The target was the pleckstrin homology (PH) domain of insulin receptor substrate 1 from Drosophila ananassae.

Target sequence: GMVLSGYHKKLKTMKKKFFVLYEETSINQARLEYYDTEKKFLQRAEPKRVIYLKDCFNINRRLDTKHRFVIVLSSREGGFGIVLESENDLRKWLDKLLLLQR

The site lay mostly across β-strands, where the target offered nonpolar surface at F57, V72 and G78 to G81, alongside polar N58, N60 and S74. Its loops added L11 and the charged R62, D64 and R76.

The starting design was a 64-residue minibinder: QVSLSDFDFSREELRELYAFVEEIYRKLGFDVGSPASQEAIRDDFLQLARRIQEERRRARGEAQ

Predicted structure:
């Protein structure tokens, strides 16, 4: 089920999206999804993107950007970056992403 | 660290994998020529290569 949710920005565009992180269940894989808004998520709209954590070959914090709190997910389908709002938010999301990738 | 010298990759495949990872970072707006970006690209490249090699070994029945 869902273990984290919240608004963060996409690194490339700096557009704010509503992110939802799911842990693995017997029927669903661990994954990161995002929606244009929380309202869209609550209305059961299709997510704008789904990133399955098993497909990520690396998940890292990046410090070589102008933004202070950046996580990059690298997968066979390409890369995705998230800009978080604080050190605490970054640590919370990064720790959970790494745990669920295992 | 697993050595790539015994992997099933041709020189061209290795170059293509490296270029793929480099493009990930370029599209995200990193300065790929910087030492920090090159370090991250190399790490991602090795993780990707290691994963693909493992997939290939399993497909051939060579998984340990």
């Amino acid at each position: 089920g869902m273990v984290l949710s919240g608004y963060h920005k996409k690194l490339k565009t700096m557009k704010k999206k509503f992110f939802v992180l799911y842990e693995e269940t017997s029927i669903n894989q661990a994954r990161l999804e995002y929606y244009d808004t929380e309202k869209k998520f609550l209305q059961r709209a299709e997510p704008k993107r789904v990133i399955y954590l098993k497909d990520c070959f690396n998940i890292n914090r990046r410090l070589d950007t102008k933004h202070r709190f950046v996580i990059v997910l690298s997968s066979r389908e390409g890369g995705f970056g998230i800009v978080l709002e604080s050190e605490n938010d970054l640590r919370k999301w990064l720790d959970k992403l790494l745990l669920l990738q295992r | 660290q697993v050595s790539l010298s015994d992997f099933d990759f041709s020189r061209e495949e290795l170059r293509e994998l490296y270029a793929f990872v480099e493009e990930i970072y370029r599209k995200l707006g990193f300065d790929v020529g910087s030492p920090a970006s090159q370090e991250a690209i190399r790490d991602d490249f090795l993780q990707l290569a290691r994963r693909i090699q493992e997939e290939r070994r399993r497909a051939r029945g060579e998984a340990q």

Its first helix presented F20, I24, Y25 and L28, the following loop supplied F30, and its second helix met the target from A36 to E55. All structures and changes in binding were computed, not measured. Each design was compared with the reference, meaning the best design up to that point, initially the starting one.

## Design 1: D44E+Q47Y

The first pair, D44E+Q47Y, was predicted to hurt binding. On the binder's second helix, the longer E44 kept hydrogen bonds to target N58 and S74, and Y47 settled against N58, but both positions left target F57. Binder Y25 gained a hydrogen bond while A36 and D43 each lost one. Poorer coverage of the F57 ring may have contributed.

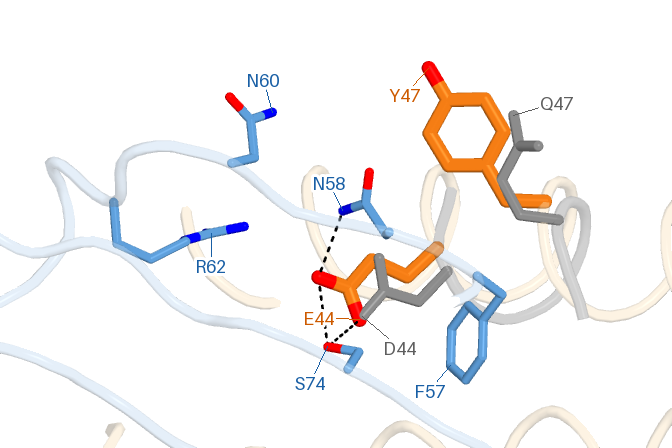
D44E+Q47Y near target F57, N58 and S74, with old side chains gray, new ones orange and target residues blue. Throughout, dashed lines are the polar contacts of just the one model drawn; a bond that most other predictions lack is treated as absent in the text.

## Design 2: L28P+A40V

For L28P+A40V, predicted binding was far lower, and no reliable pose emerged. Binder L28 had rested on target V72, G79 and F80, whereas A40 only grazed target R62. Proline removes leucine's reach and a backbone hydrogen-bond donor, so damage to the first helix was plausible, though the substitutions were not tested apart.

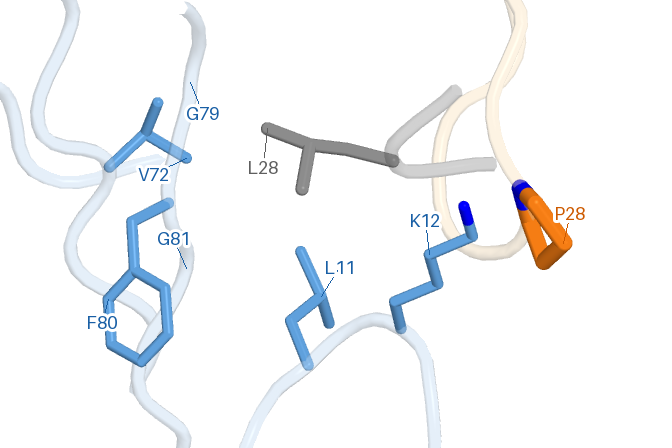
L28P, overlaid on the earlier pose, near target V72, G79 and F80.

## Design 3: D43E+D44S

With D43E+D44S present, the binder's hold was predicted to tighten. E43 gave up its position's hydrogen bond to target N58, and binder Q47 formed one instead. The small, neutral S44 still bonded to N58 but no longer reached target F57 or S74. Removing a charge from this partly nonpolar surface may have helped. Both substitutions were carried into the new reference.

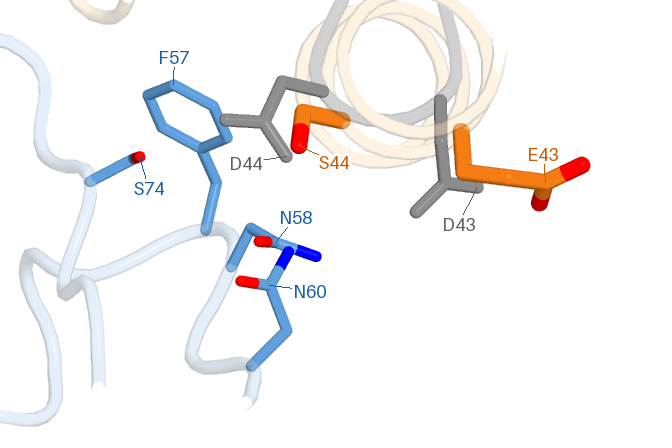
D43E+D44S beside target F57, N58, N60 and S74.

## Design 4: S44P+I52V

In the model, S44P+I52V rendered the binder stickier toward the target. P44 lay against target N58 without serine's hydrogen bond, and the shorter V52 drew back from target R76. On the first helix, Y25 gained packing against target R62 and V72 and a hydrogen bond to S74. That seating of the tyrosine may have outweighed lost contacts, including those of binder F20 and V21 with target F57. This design became the reference.

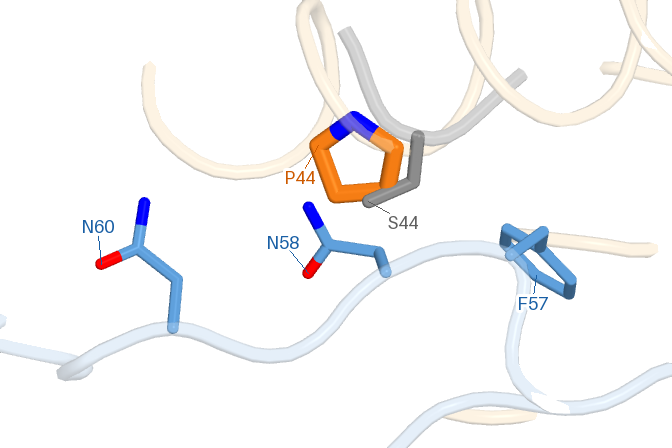
S44P beside target F57, N58 and N60.

## Design 5: Q47Y+L48M

Q47Y+L48M made the binder bind far worse in the prediction. Y47 exchanged a hydrogen bond to target N58 for packing on F57, while M48 kept target F57 but lost R76. Binder E43 also lost its bond to target N60, and R51 its packing on target F57. The added aromatic contact apparently did not repay these losses.

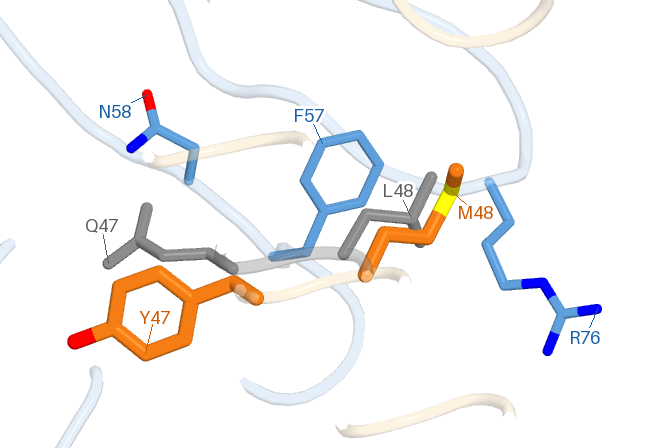
Q47Y+L48M with target F57, N58 and R76.

## Design 6: D8G+P44D

Next came D8G+P44D, which was predicted to hurt binding badly. Binder position 8, in a loop, had no lasting target contact in either form. D44 hydrogen-bonded to target N58, N60 and S74, but binder Y25 lost its contacts with target V72 and S74. The aspartate may have competed with the tyrosine for S74, while also paying to shed water from its charge.

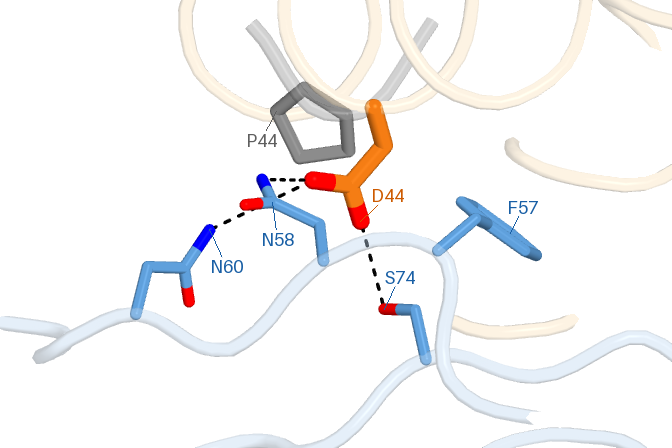
P44D among target F57, N58, N60 and S74.

## Design 7: K27N+P44D

For K27N+P44D, computed binding was much lower. Binder position 27 only brushed target K12 before and after. D44 again bonded to target N58 and S74, and binder Y25 again let go of V72 and S74. The same pattern with two different partner substitutions pointed toward P44D without isolating it, and showed that added hydrogen bonds need not improve a design.

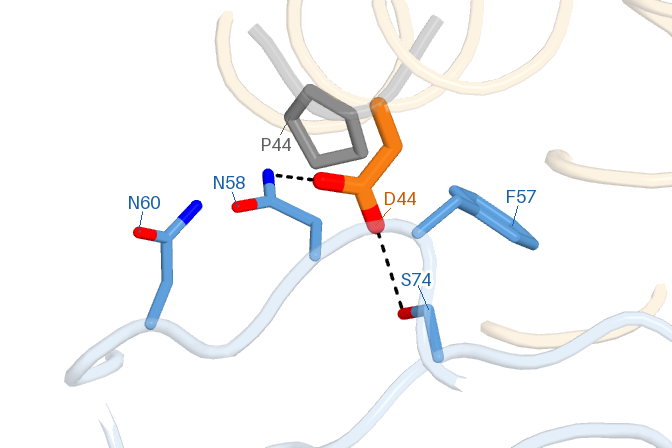
P44D facing target F57, N58, N60 and S74.

## Design 8: F45H+V52I

With F45H+V52I in place, the binder's hold was expected to loosen sharply, and its position became uncertain. Binder F45 had made no persistent target contact, and V52 had only skimmed target R76, so contacts did not explain the result. Since earlier references had carried I52, one possibility was that histidine disturbed the binder's own packing.

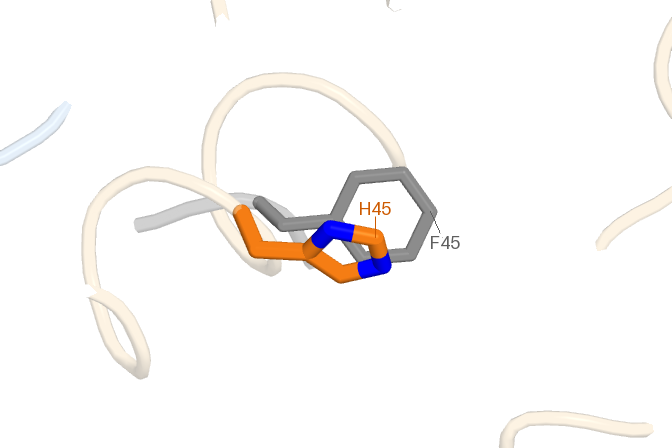
F45H, overlaid on the earlier pose, with no target residue near enough to draw.

## Design 9: F30D+S37R

F30D+S37R rendered the modelled binder far less sticky, leaving no dependable pose. Binder F30 had nestled among target L11, R62, D64, T65 and V72, and S37 had hydrogen-bonded to target D64. Aspartate would strip that pocket of its ring and bring a negative charge near D64. Arginine could in principle have paired with D64, but no rescue was evident.

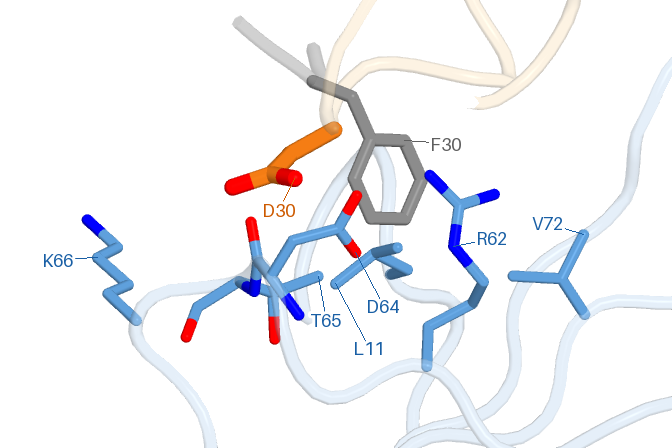
F30D with target L11, R62, D64, T65 and V72.

## Design 10: R51Q+V52K

The prediction for R51Q+V52K was much worse binding. Binder R51 had hydrogen-bonded to the backbone of target K54 and C56 and leaned on F57, whereas Q51 scarcely reached F57. K52 put a positive charge near target R76. The pose shifted, costing binder Y25 and F30 some packing. Both the lost anchor and charge repulsion were plausible causes.

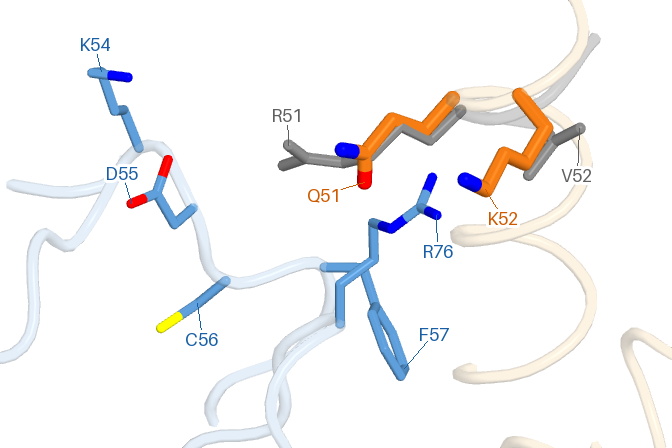
R51Q+V52K near target K54, C56, F57 and R76.

## Design 11: L28Q+P44L

The pair L28Q+P44L was predicted to hurt binding severely. Q28 stayed against target G79 and F80 and added hydrogen bonds to the G79 and G81 backbone, while L44 touched target F57 as well as N58. Binder Y25, however, lost target V72 and S74. Burying a polar amide may have been costly, or the bulkier leucine may have displaced the tyrosine.

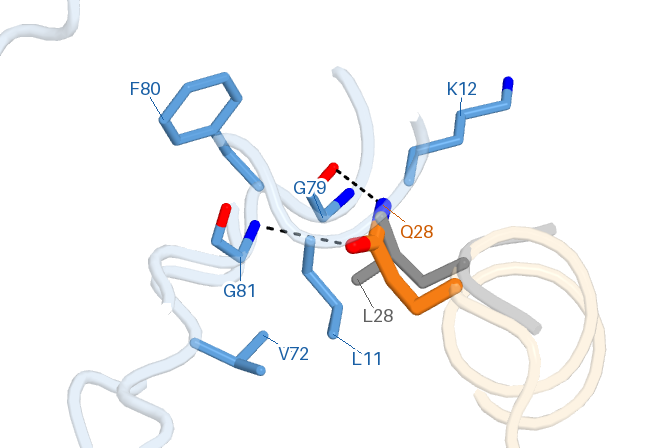
L28Q beside target V72, G79, F80 and G81.

## Design 12: Q47M+E55I

For Q47M+E55I, expected binding was far lower, and the binder could not be placed with confidence. In the reference, Q47 hydrogen-bonded to target N58 and E55 formed a salt bridge with target R76. Neither nonpolar replacement could reproduce those interactions, which probably left the second helix poorly secured.

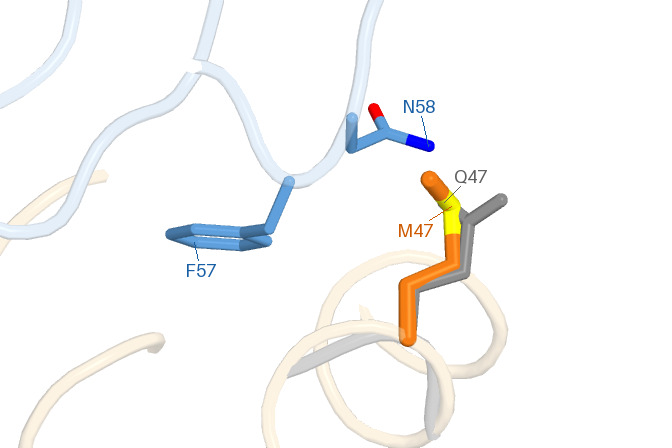
Q47M, overlaid on the earlier pose, beside target F57 and N58.

## Design 13: F30K+P44Y

Given F30K+P44Y, the predicted hold loosened greatly, with no trustworthy pose. Lysine put a flexible, charged chain where binder F30 had packed between target L11, V72 and the positive R62. Tyrosine also needed much more room than binder P44 had occupied at target N58. Either mismatch could have been responsible.

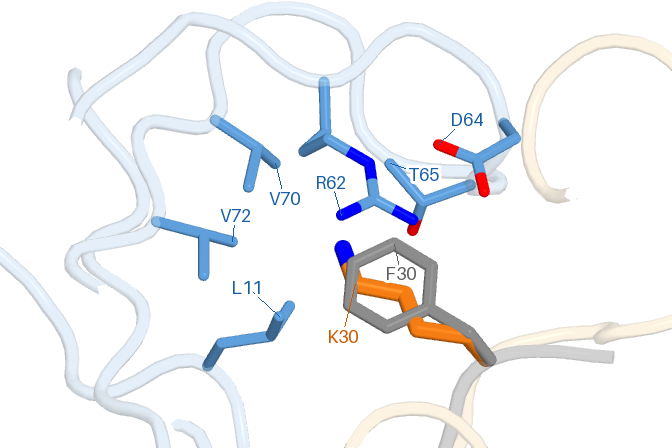
F30K, overlaid on the earlier pose, among target L11, R62, D64 and V72.

## Design 14: A36F+E55A

As modelled, A36F+E55A left the binder much less sticky and without a settled pose. Binder A36 had only lightly met target D64, so phenylalanine may have crowded that loop. At the other end of the helix, alanine could not maintain the salt bridge from binder E55 to target R76. Their shares of the loss could not be separated.

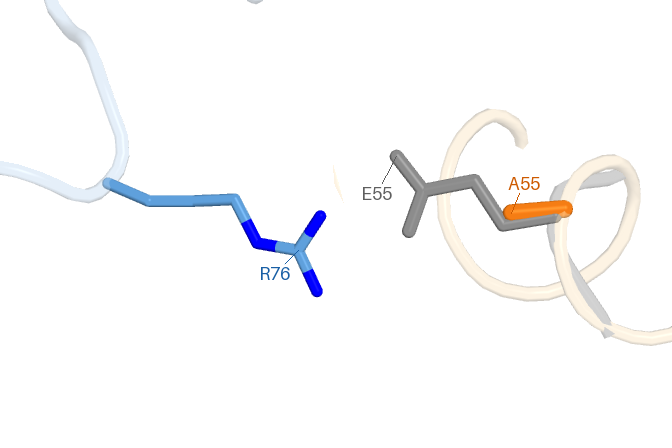
E55A, overlaid on the earlier pose, beside target R76.

## Design 15: I24Y+F30H

I24Y+F30H made predicted binding far worse. Binder I24 had fitted against target F57 and G78, and F30 had filled the pocket by target L11 and V72. The binder now adopted a different pose in which neither new residue held contact. Tyrosine may have been too large for its spot, and histidine too polar for the pocket.

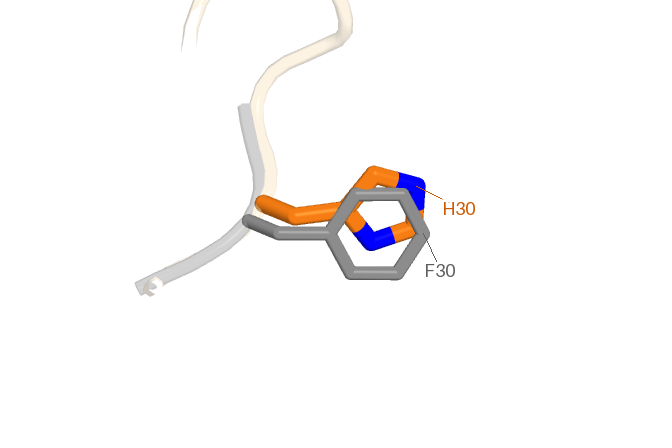
F30H, with the old binder overlaid on the new pose and no target residue near enough to draw.

## Design 16: F20Q+L48Y

Then came F20Q+L48Y, which left predicted binding about unchanged. Q20 lost the packing that phenylalanine had made on target R76. Y48 retained leucine's contacts with target F57 and R76 and added a hydrogen bond to R76, while binder K27 gained a backbone hydrogen bond to target K12. Gains and losses may have cancelled, and neither substitution was carried forward.

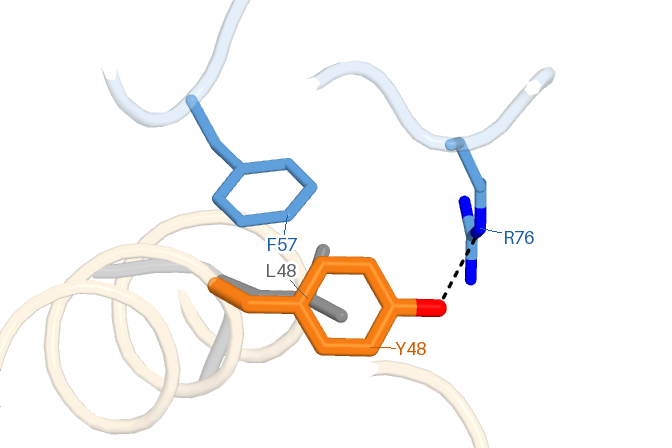
L48Y with target F57 and R76.

## Design 17: Y25I+V52A

For Y25I+V52A, modelled binding was much lower. The binder took another pose, with neither position engaging the target. Binder V52 had been marginal at target R76, but Y25 had packed against target R62, V72 and S74 and hydrogen-bonded to S74. Losing the tyrosine's reach and hydroxyl seemed the likelier cause.

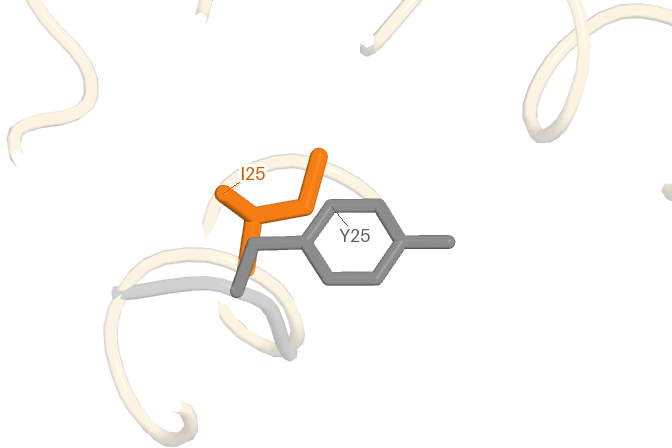
Y25I, with the old binder overlaid on the new pose and no target residue within drawing range.

## Design 18: F30H+V52Y

With F30H+V52Y present, the hold was predicted to loosen drastically, and no convincing pose was found. Histidine kept a ring at binder position 30, but a smaller, more polar one that presumably suited target L11 and V72 less well. Tyrosine added bulk where binder V52 had just reached target R76, and may also have interfered.

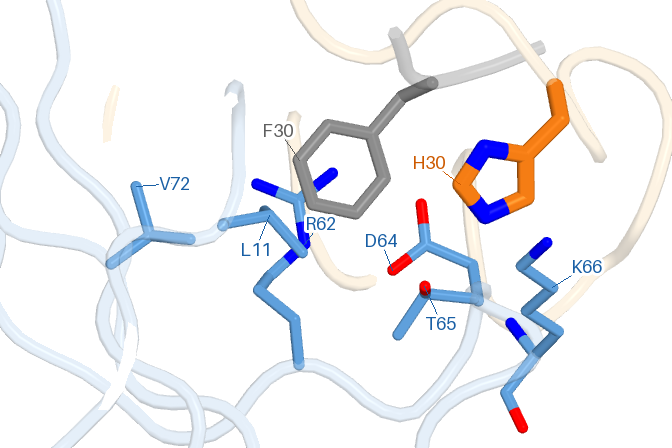
F30H, overlaid on the earlier pose, among target L11, R62, D64, T65 and V72.

## Design 19: F20A+L28Y

In the prediction, F20A+L28Y rendered the binder far less sticky. Binder F20 had covered target R76, and L28 had lain on target G79 and F80. In the altered pose, neither replacement kept contact. Because design 16 had tolerated losing F20, albeit with possible compensation, an oversized Y28 was the stronger suspect.

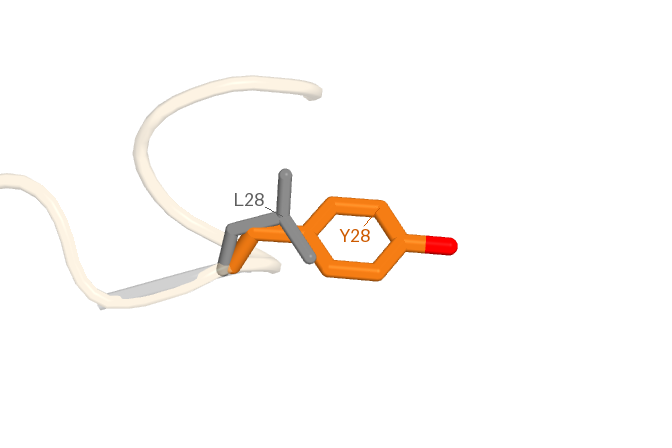
L28Y, with the old binder overlaid on the new pose and no target residue close enough to show.

## Overall assessment

Design 4 was the best overall. It differed from the start by D43E+D44P+I52V and was predicted to bind far better, with a confidently modelled interface.

Final sequence: QVSLSDFDFSREELRELYAFVEEIYRKLGFDVGSPASQEAIREPFLQLARRVQEERRRARGEAQ

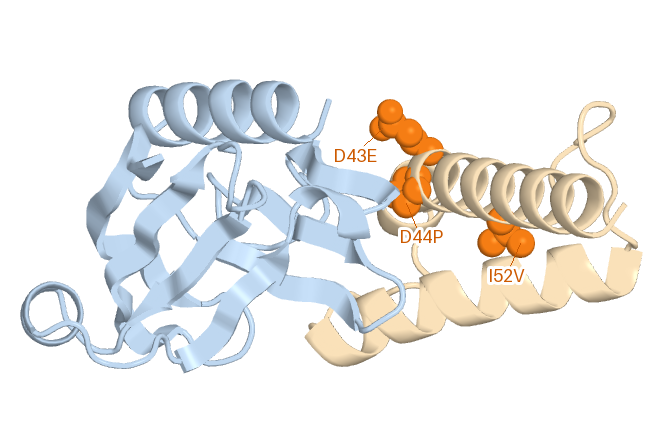
The final complex, with the target pale blue, the binder pale orange and the side chains changed from the start as orange spheres.

The predictions favored a closely fitted nonpolar patch: binder I24 against target F57 and G78, L28 on target G79 and F80, and phenylalanine at 30 in the pocket by target L11 and V72. They also favored binder Y25 seated on target V72 and bonded to S74, accompanied by a compact, uncharged residue at 44, with proline in the best design.

Along the second helix, the preferred design paired binder S37, E43, Q47, R51 and E55 with target D64, N60, N58, the K54 and C56 backbone, and R76, respectively. Binder position 48 bridged target F57 and R76, as leucine or, alongside F20Q, tyrosine.

Substitutions always came in pairs, so these preferences remained inferences. The predictions argued against polar or charged residues at binder position 30, acidic or bulky ones at 44, a positive charge near target R76, replacing Y25 or L28, and removing the polar anchors at 47, 51 and 55.